# Side-chain recognition between an antibody Fv and an ATP-cone protein

The target was an ATP-cone domain-containing protein from a Marinimicrobia bacterium: MNDKIITFHPNGKQVVRINKNKYDIIRESIIQAIQSKPFSFTDITKFVKNELGQTFDGSINWYTATVKLDLEARNEIYRNSGNPETYSY

The starting Fv, with heavy (H:) and light (L:) chains each numbered sequentially: VH: DVQLQESGPSLVKPSQTLSLTCSVTGDSIGIGLPSWIRKFPGNRLEYMGFVNYRGNATYNPSLKSRISITRDTSKNQYYLDLNSVTTEDTATYYCANLALNYWGQGTLVTVSA VL: DIVLTQSPATLSVTPGNSVSLSCRASQSVSIFLHWYQQKSHESPRLLIKYANMLQSGIPSRFSGSGSGTDFTLSINSVETEDFGMYFCQQRKSDPPTFGGGTKLEIK

In silico complex, binder last:
């Protein structure tokens, strides 16, 4: 049985439920990416695709966006103003 | 096209500091941050640690008083210093990314008088 | 530290036969268990991430299973290129730790 986690949006919008293992895998990849420097969402997604894109069951773009928003909402990562915006741990 | 390469001396005397460099070339977005791992004679692997872009280090507690990992972002190089070495620190030292899917070739460091 | 116990320490096999390698964790690591191969004079090669995610470029004769504390790496129809050391690795808890390895050798 696959457990689910509720993911949040930083602006309090509609929650999304996803498989807990998929959340954990994507979260780990995002956190690893921004250990090296603050990255834009595009660069985080490129990192996640490079690590997981051949084997992950699901859309990398969709899961990275969904988990990134949840991490922002939980104050685990921080959005930095800029053009483009970047995210830091 | 991403490469990790360890460099440094192959022989270090007891009580000295073992100093190694990890050089990263190619697309660093795809590899992310390097970390250090060592393999002892007898095939035991030990994760050593890393330093993030803020300068915050995460070290294996078994090494905490002796290890220092630093970086030079302009050269994309990461430095391992292990102080007060003994013969028990003889190992092959690897740098690898945090995901541990890209590894350097490793460098054998022997600690002996 | 989470201790990973691999068994057997050495596994002798005739090419063409299938084998299973065991990794047992001292406490649950959920799915955060990875498998590596290391041949003589080479660096470790990632085979499987997250218990069962076969990595790009790894032959389909390799597979992984398990969660929690008991994990298995399976090799169907072992080929001569498969001989070497196999390590499991966890990253559920810091520090990441490795098993002691299983040596796969020709019978």
């Amino acid at each position: 049985m696959n457990d689910k986690i509720i993911t949040f949006h930083p602006n309090g919008k509609q929650v999304v439920r996803i498989n807990k293992n998929k959340y954990d895998i994507i979260r780990e990849s995002i956190i690893q990416a921004i250990q090296s420097k603050p990255f834009s969402f595009t660069d985080i997604t490129k990192f996640v695709k490079n690590e997981l894109g051949q084997t992950f069951d699901g859309s990398i773009n969709w899961y990275t966006a969904t988990v990134k928003l949840d991490l922002e909402a939980r104050n685990e990562i921080y959005r930095n103003s800029g053009n483009p915006e970047t995210y830091s741990y | 096209d991403v490469q990790l390469q360890e460099s440094g001396p192959s022989l270090v005397k007891p009580s000295q500091t073992l100093s190694l460099t990890c050089s990263v070339t190619g697309d660093s977005i795809g590899i992310g941050l390097p970390s250090w791992i060592r393999k002892f004679p007898g095939n035991r692997l030990e994760y050593m640690g890393f330093v993030n872009y803020r300068g915050n280090a995460t070290y294996n507690p078994s090494l905490k008083s002796r290890i220092s990992i630093t970086r030079d972002t302009s050269k994309n190089q990461y430095y391992l210093d292990l102080n007060s070495v003994t013969t028990e620190d003889t190992a092959t030292y690897y740098c690898a990314n945090l995901a541990l899917n890209y590894w350097g070739q490793g460098t054998l460091v022997t600690v002996s008088a | 530290d989470i201790v990973l116990t691999q068994s057997p320490a050495t596994l002798s096999v005739t090419p063409g036969n299938s084998v299973s390698l065991s990794c047992r964790a001292s406490q649950s690591v959920s799915i955060f268990l990875h498998w590596y191969q290391q041949k003589s004079h080479e660096s470790p090669r990632l085979l499987i991430k997250y218990a069962n995610m076969l990595q790009s470029g790894i032959p389909s004769r390799f597979s992984g299973s398990g969660s929690g504390t008991d994990f298995t790496l399976s090799i169907n129809s072992v080929e001569t290129e498969d001989f070497g050391m196999y390590f499991c690795q966890q990253r559920k808890s810091d520090p990441p730790t490795f098993g002691g390895g299983t040596k796969l050798e020709i019978k």

All structures described here, and all gains, losses and ties in binding, were computed rather than measured.

## H:Y102D and L:S56L

In the starting design, which served as the first reference, H:Y102 in CDR-H3 grazed target N50, and L:S56 in CDR-L2 rested against target Q54. Together, H:Y102D and L:S56L were predicted to be unfavorable for binding and were not kept.

The aspartate found no lasting partner, and the leucine only brushed target Q54. Elsewhere, H:G30 lost its backbone hydrogen bond to target N50, while H:F50 lost its packing and H:N52 its hydrogen bond with target Q35. These distant losses suggested a shifted pose, which either mutation could have caused.

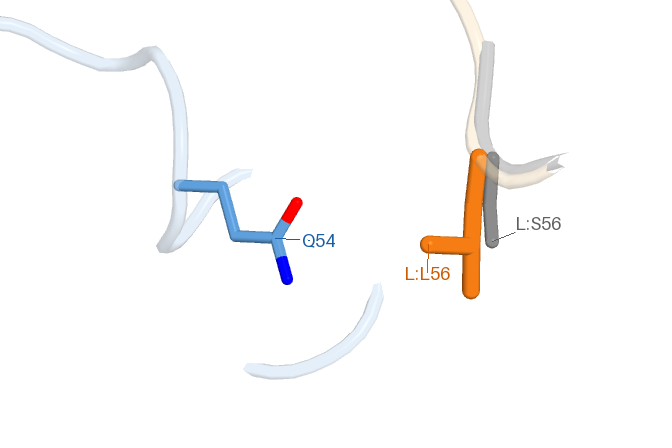
L:S56L beside target Q54, with the earlier binder overlaid on the new pose, the old side chain in gray, the new in orange and the target in blue. Dashes in these pictures mark polar contacts in a single prediction; only those that persist from model to model count as bonds in the text.

## H:N52D and H:A99S

H:N52 in CDR-H2 lay against target Q35 and hydrogen-bonded to it, and H:A99 in CDR-H3 touched target E51. The predicted affinity of the H:N52D, H:A99S mutant was higher than that of the reference, which it replaced.

H:D52 now formed a hydrogen bond with target Y89, and H:S99 with target E51. Serine adds a small donor suited to a carboxylate, while aspartate turns an amide into a charged acceptor of similar size. Better polar pairing probably helped, although the two contributions were not separated.

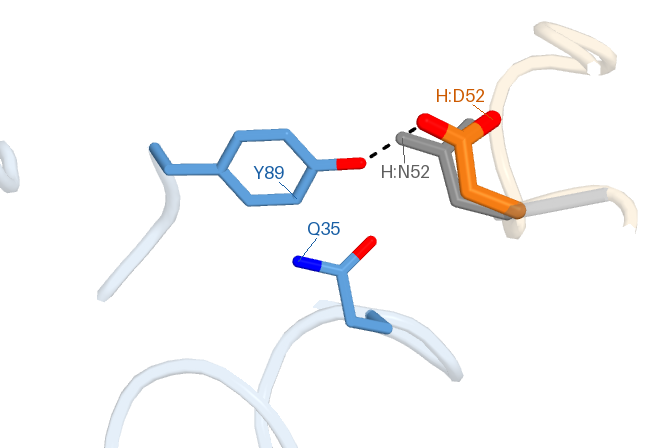
H:N52D with target Q35 and Y89.

## H:S99E and L:Y50W

H:S99 was bonded to target E51, while L:Y50 in CDR-L2 leaned on target I25 and hydrogen-bonded to target E28. Once H:S99E and L:Y50W were introduced, the modelled interaction weakened greatly, and both were discarded.

The mutant could not be placed reliably on the target. Plausibly, the glutamate repelled target E51, or the bulkier tryptophan, lacking a hydroxyl, failed to reproduce the tyrosine's fit.

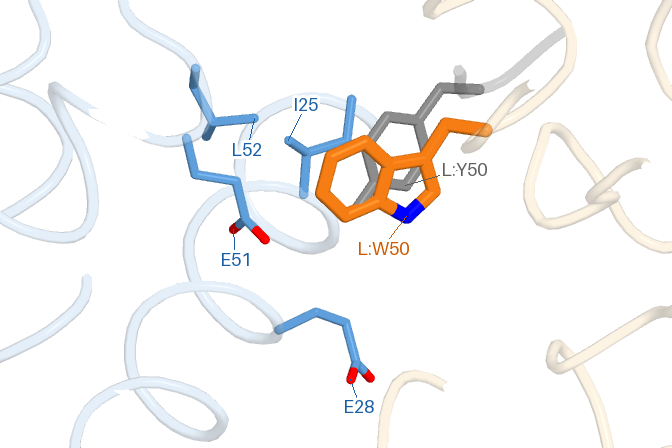
L:Y50W among target I25, E28, E51 and L52.

## H:G30S and H:Y53L

The backbone of H:G30 in CDR-H1 hydrogen-bonded to target N50. H:Y53 in CDR-H2 shared a main-chain hydrogen bond with target Q35 and lay across target S36, K37, P38 and Y89. The combination of H:G30S and H:Y53L was computed to be strongly unfavorable for binding, so the reference stood.

No dependable complex emerged. Leucine lacks the flat face with which tyrosine covered this stretch of the target, a likely cost, though serine might also have restricted the flexible glycine backbone.

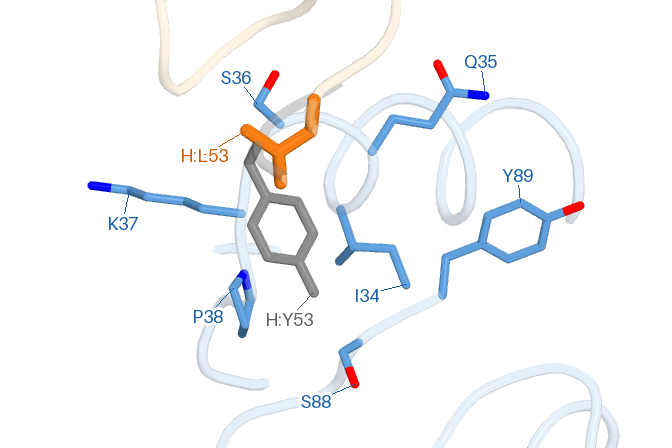
H:Y53L beside target I34 to P38, S88 and Y89.

## H:L33M and H:Y53L

H:Y53L was next paired with H:L33M, at a CDR-H1 leucine that touched target Q35 and S36. The expected affinity of this mutant was far below that of the reference, and it was set aside.

Its binding mode was again uncertain. The mutation shared by both large losses, H:Y53L, was the likeliest cause, although it was never tested alone.

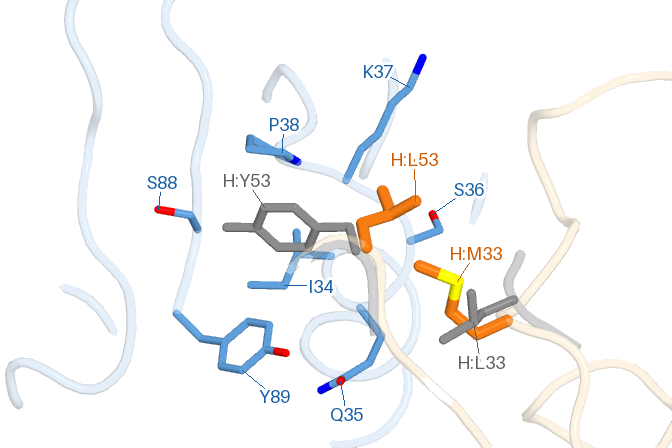
H:Y53L and H:L33M, overlaid on the reference pose, near target I34 to P38, S88 and Y89.

## H:Y53W and H:R54L

Next to H:Y53 and its broad contact around target P38, H:R54 hydrogen-bonded to the backbone of target Y89. With H:Y53W and H:R54L in place, the predicted interaction weakened, and neither was retained.

Tryptophan preserved the main-chain bond and covered target Q35 through P38, consistent with a preference for an aromatic ring. However, H:L54 had no stable contact, and H:D52 lost its hydrogen bond to target Y89. Releasing that terminal residue probably outweighed a salt bridge gained between H:D27 and target K46.

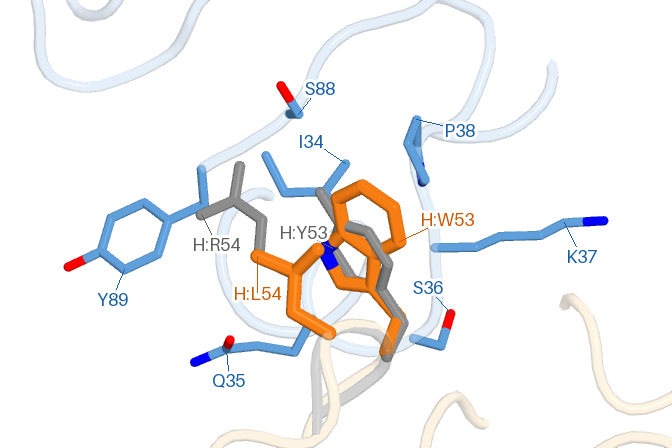
H:Y53W and H:R54L with target I34 to P38, S88 and Y89.

## L:S56T and L:R91E

L:S56 sat against target Q54, and L:R91 in CDR-L3 made glancing contact with target E28 and Q32. L:S56T with L:R91E was predicted to be highly unfavorable for binding, leaving the reference unchanged.

There was no trustworthy pose to inspect. Serine to threonine is conservative, so suspicion fell on the charge reversal near target E28. Charges act at a distance, and even a lightly touching arginine may matter beside an acidic surface.

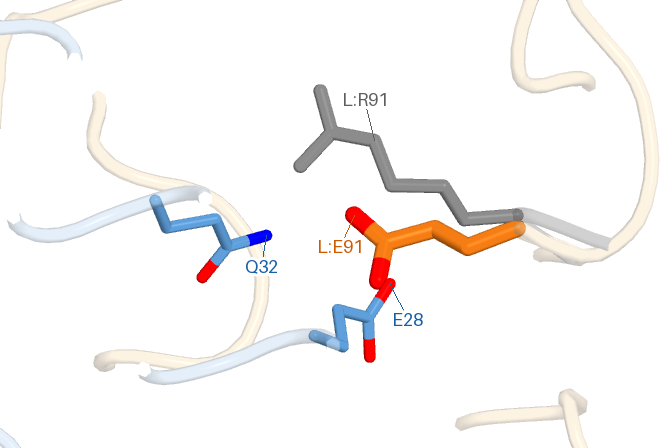
L:R91E, overlaid on the reference pose, near target E28 and Q32.

## H:N101R

H:N101 in CDR-H3 had no persistent contact with the target. The H:N101R mutant showed higher computed affinity than the reference and took its place.

The arginine hydrogen-bonded to the backbone of target N50, although H:F50 came away from target Q35. Here the gain belonged to one mutation. The longer side chain presumably crossed a gap that asparagine could not, bringing positive charge near target E51.

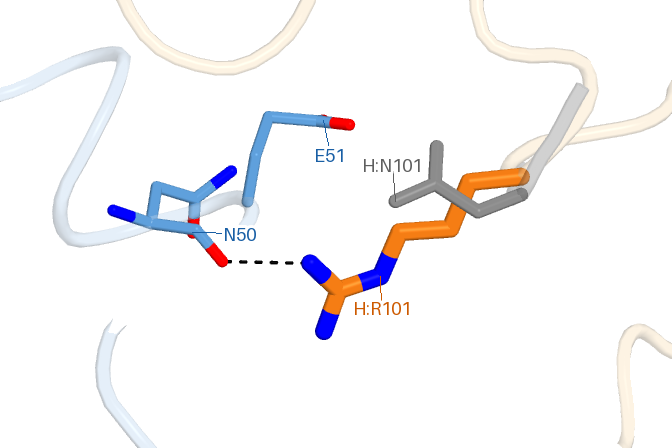
H:N101R with target N50 and E51.

## H:G30F, H:R54K and L:A51I

H:G30 bonded through its backbone to target N50, H:R54 bonded to the backbone of target Y89, and L:A51 in CDR-L2 had no regular partner. Once H:G30F, H:R54K and L:A51I were introduced, the modelled interaction strengthened, and this mutant became the reference.

H:F30 exchanged the backbone bond for packing against target F47 and N50. Lysine preserved the bond to target Y89, and L:I51 remained unengaged. H:F50, H:D52 and H:Y53 all closed onto target Q35, while H:R101 left the backbone of target N50 and engaged target E51. Added nonpolar contact at H:30 was a plausible contributor, but no mutation could be credited individually.

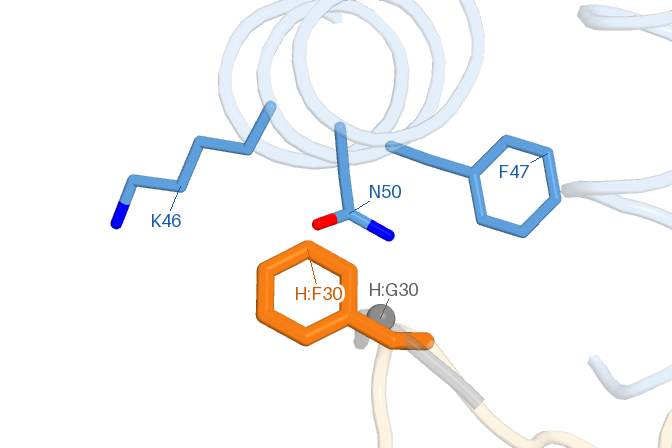
H:G30F beside target K46, F47 and N50.

## H:F30V and L:L54I

H:F30 rested on target F47 and N50, and L:L54 in CDR-L2 skimmed target T55. H:F30V with L:L54I was predicted to be roughly neutral for binding, and the reference was kept.

Valine touched only target N50, and isoleucine behaved like the leucine it replaced. H:D27 gained a salt bridge to target K46, while H:F50 and H:D52 lost their packing with target Q35. These changes may have cancelled out; in any case, a ring at H:30 appeared dispensable.

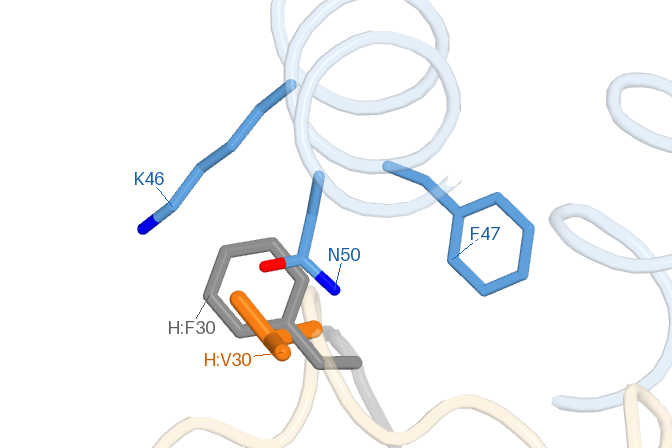
H:F30V beside target K46, F47 and N50.

## H:K54F, H:R101S and L:Q55K

H:K54 bonded to the backbone of target Y89. H:R101 held target E51 through packing, a salt bridge and a hydrogen bond to its backbone, and L:Q55 in CDR-L2 just reached the same glutamate. The mutant carrying H:K54F, H:R101S and L:Q55K had lower predicted affinity than the reference and was dropped.

Phenylalanine merely grazed target P38 and S88, H:D52 lost its bond to target Y89, and packing around target Q35 thinned. H:S101 hydrogen-bonded to target E51 and L:K49 gained a bond to that residue's backbone, but L:K55 found no steady partner. Removing the long, cationic donors at H:54 and H:101 probably accounted for the decline, in unknown proportions.

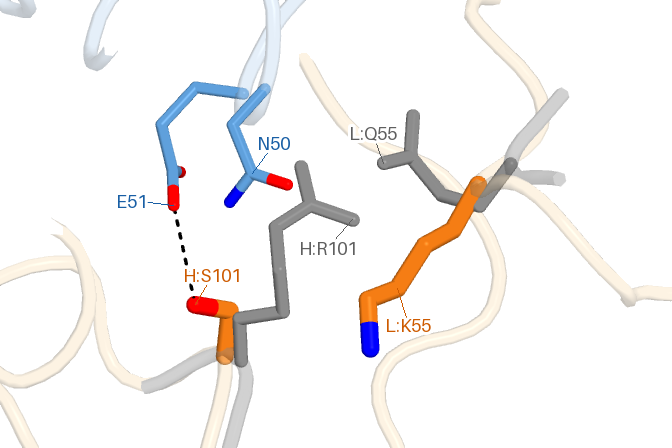
H:R101S and L:Q55K near target N50 and E51.

## L:F32G and L:Y50E

L:F32 in CDR-L1 covered target D24 and E28, while L:Y50 lay on target I25 and E28 and hydrogen-bonded to the latter. After L:F32G and L:Y50E were made, the computed interaction weakened sharply, and the reference stayed.

The Fv no longer had a well-defined placement. Stripping two rings from the target helix while adding a carboxylate near its acidic residues likely spoiled both shape and charge complementarity.

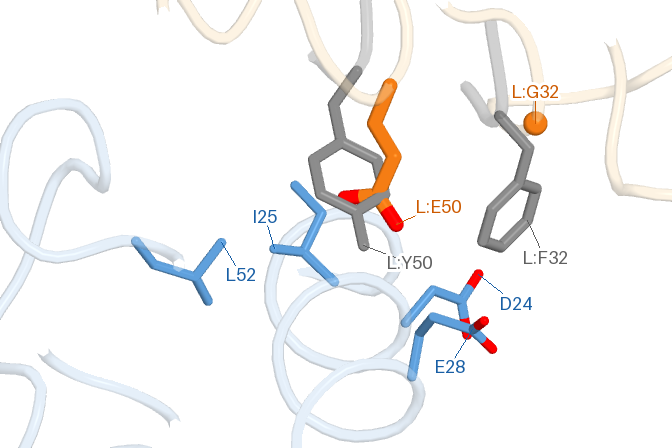
L:Y50E and L:F32G with target D24, I25, E28 and L52.

## H:D52Y

H:D52 contacted target Q35 and Y89, with a hydrogen bond to the latter. H:D52Y was predicted to be unfavorable for binding and was not adopted.

The tyrosine touched only target Q35, and neighboring H:Y53 also lost contact with target Y89. The site apparently suited a compact acceptor better than a large ring.

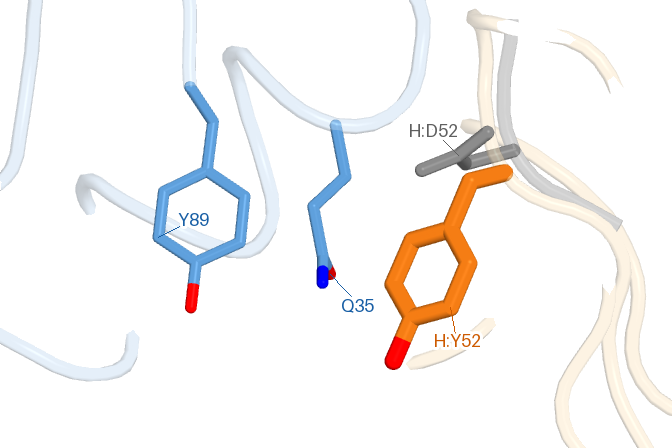
H:D52Y with target Q35 and Y89.

## L:I31V

L:I31 in CDR-L1 nestled against target N21 and I25. The expected affinity of the L:I31V mutant was about the same as that of the reference, which was retained.

Valine kept both partners, suggesting that the extra carbon of isoleucine added little.

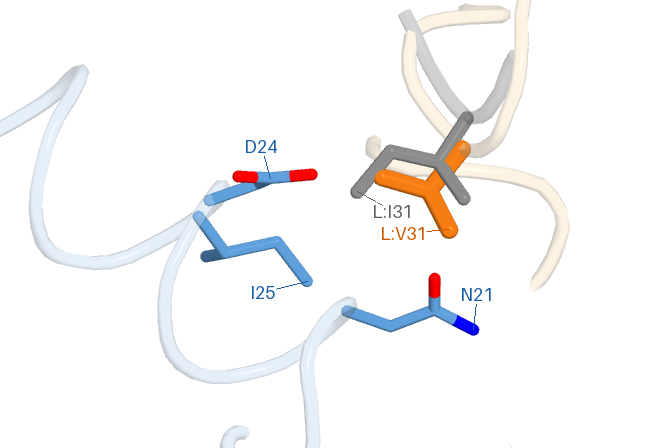
L:I31V near target N21, D24 and I25.

## H:P34V, L:S30E and L:I31V

Neither H:P34 in CDR-H1 nor L:S30 in CDR-L1 consistently touched the target, whereas L:I31 met target N21 and I25. Once H:P34V, L:S30E and L:I31V were introduced, the modelled interaction persisted essentially unaltered, and none was carried forward.

H:V34 stayed out of contact, and L:V31 kept the same partners. L:E30 came close to the like-charged target D24, and H:R101 lost its packing on target E51 and moved its hydrogen bond to the backbone of target N50. The contacts did not explain why the acidic pairing carried no evident cost.

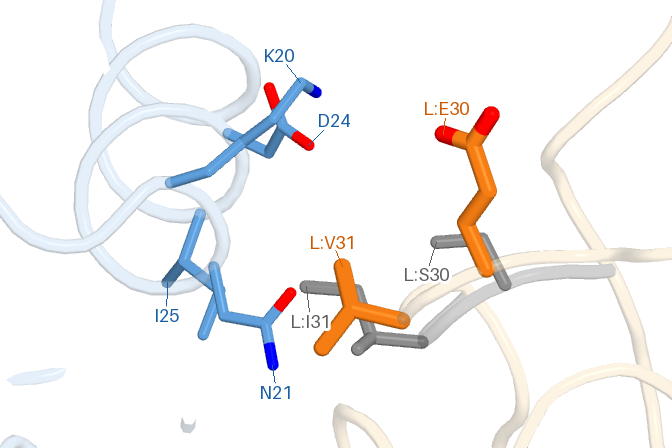
L:I31V and L:S30E near target K20, N21, D24 and I25.

## The resulting design

The best design carried H:G30F, H:N52D, H:R54K, H:A99S, H:N101R and L:A51I. It was predicted to bind far better than the starting Fv, through a confidently modelled interface.

Its sequences were: VH: DVQLQESGPSLVKPSQTLSLTCSVTGDSIFIGLPSWIRKFPGNRLEYMGFVDYKGNATYNPSLKSRISITRDTSKNQYYLDLNSVTTEDTATYYCANLSLRYWGQGTLVTVSA VL: DIVLTQSPATLSVTPGNSVSLSCRASQSVSIFLHWYQQKSHESPRLLIKYINMLQSGIPSRFSGSGSGTDFTLSINSVETEDFGMYFCQQRKSDPPTFGGGTKLEIK

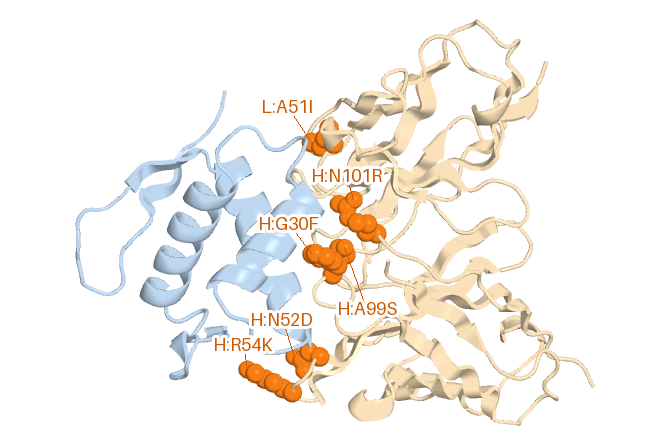
The whole final complex, with the target in pale blue, the Fv in pale orange and side chains that differ from the start as orange spheres.

## What the predictions favored

Around target Q35 to P38 and Y89, the predictions favored a compact acceptor at H:52, tyrosine at H:53 and a cationic donor, lysine or arginine, at H:54. H:L33, H:F50 and H:L98 supplied nearby packing. At target E51, they favored a small hydroxyl at H:99 and arginine at H:101, the only gain traced to a single mutation. Alongside, H:I29 and a hydrophobic H:30, phenylalanine or valine, covered the target helix bearing K46 and N50.

In the light chain, the preferred designs kept L:F32 and L:Y50 against target D24, I25 and E28, with L:R91 nearby and either isoleucine or valine at L:31.

The predictions argued against a bulky ring at H:52, leucine at H:53, nonpolar residues at H:54 and loss of the light-chain rings. They also disfavored glutamate at H:99, L:50 or L:91, near target E51 or E28, although it was tolerated at L:30. Apart from the one for H:52, these warnings came from combined mutations and remained inferences about the individual positions.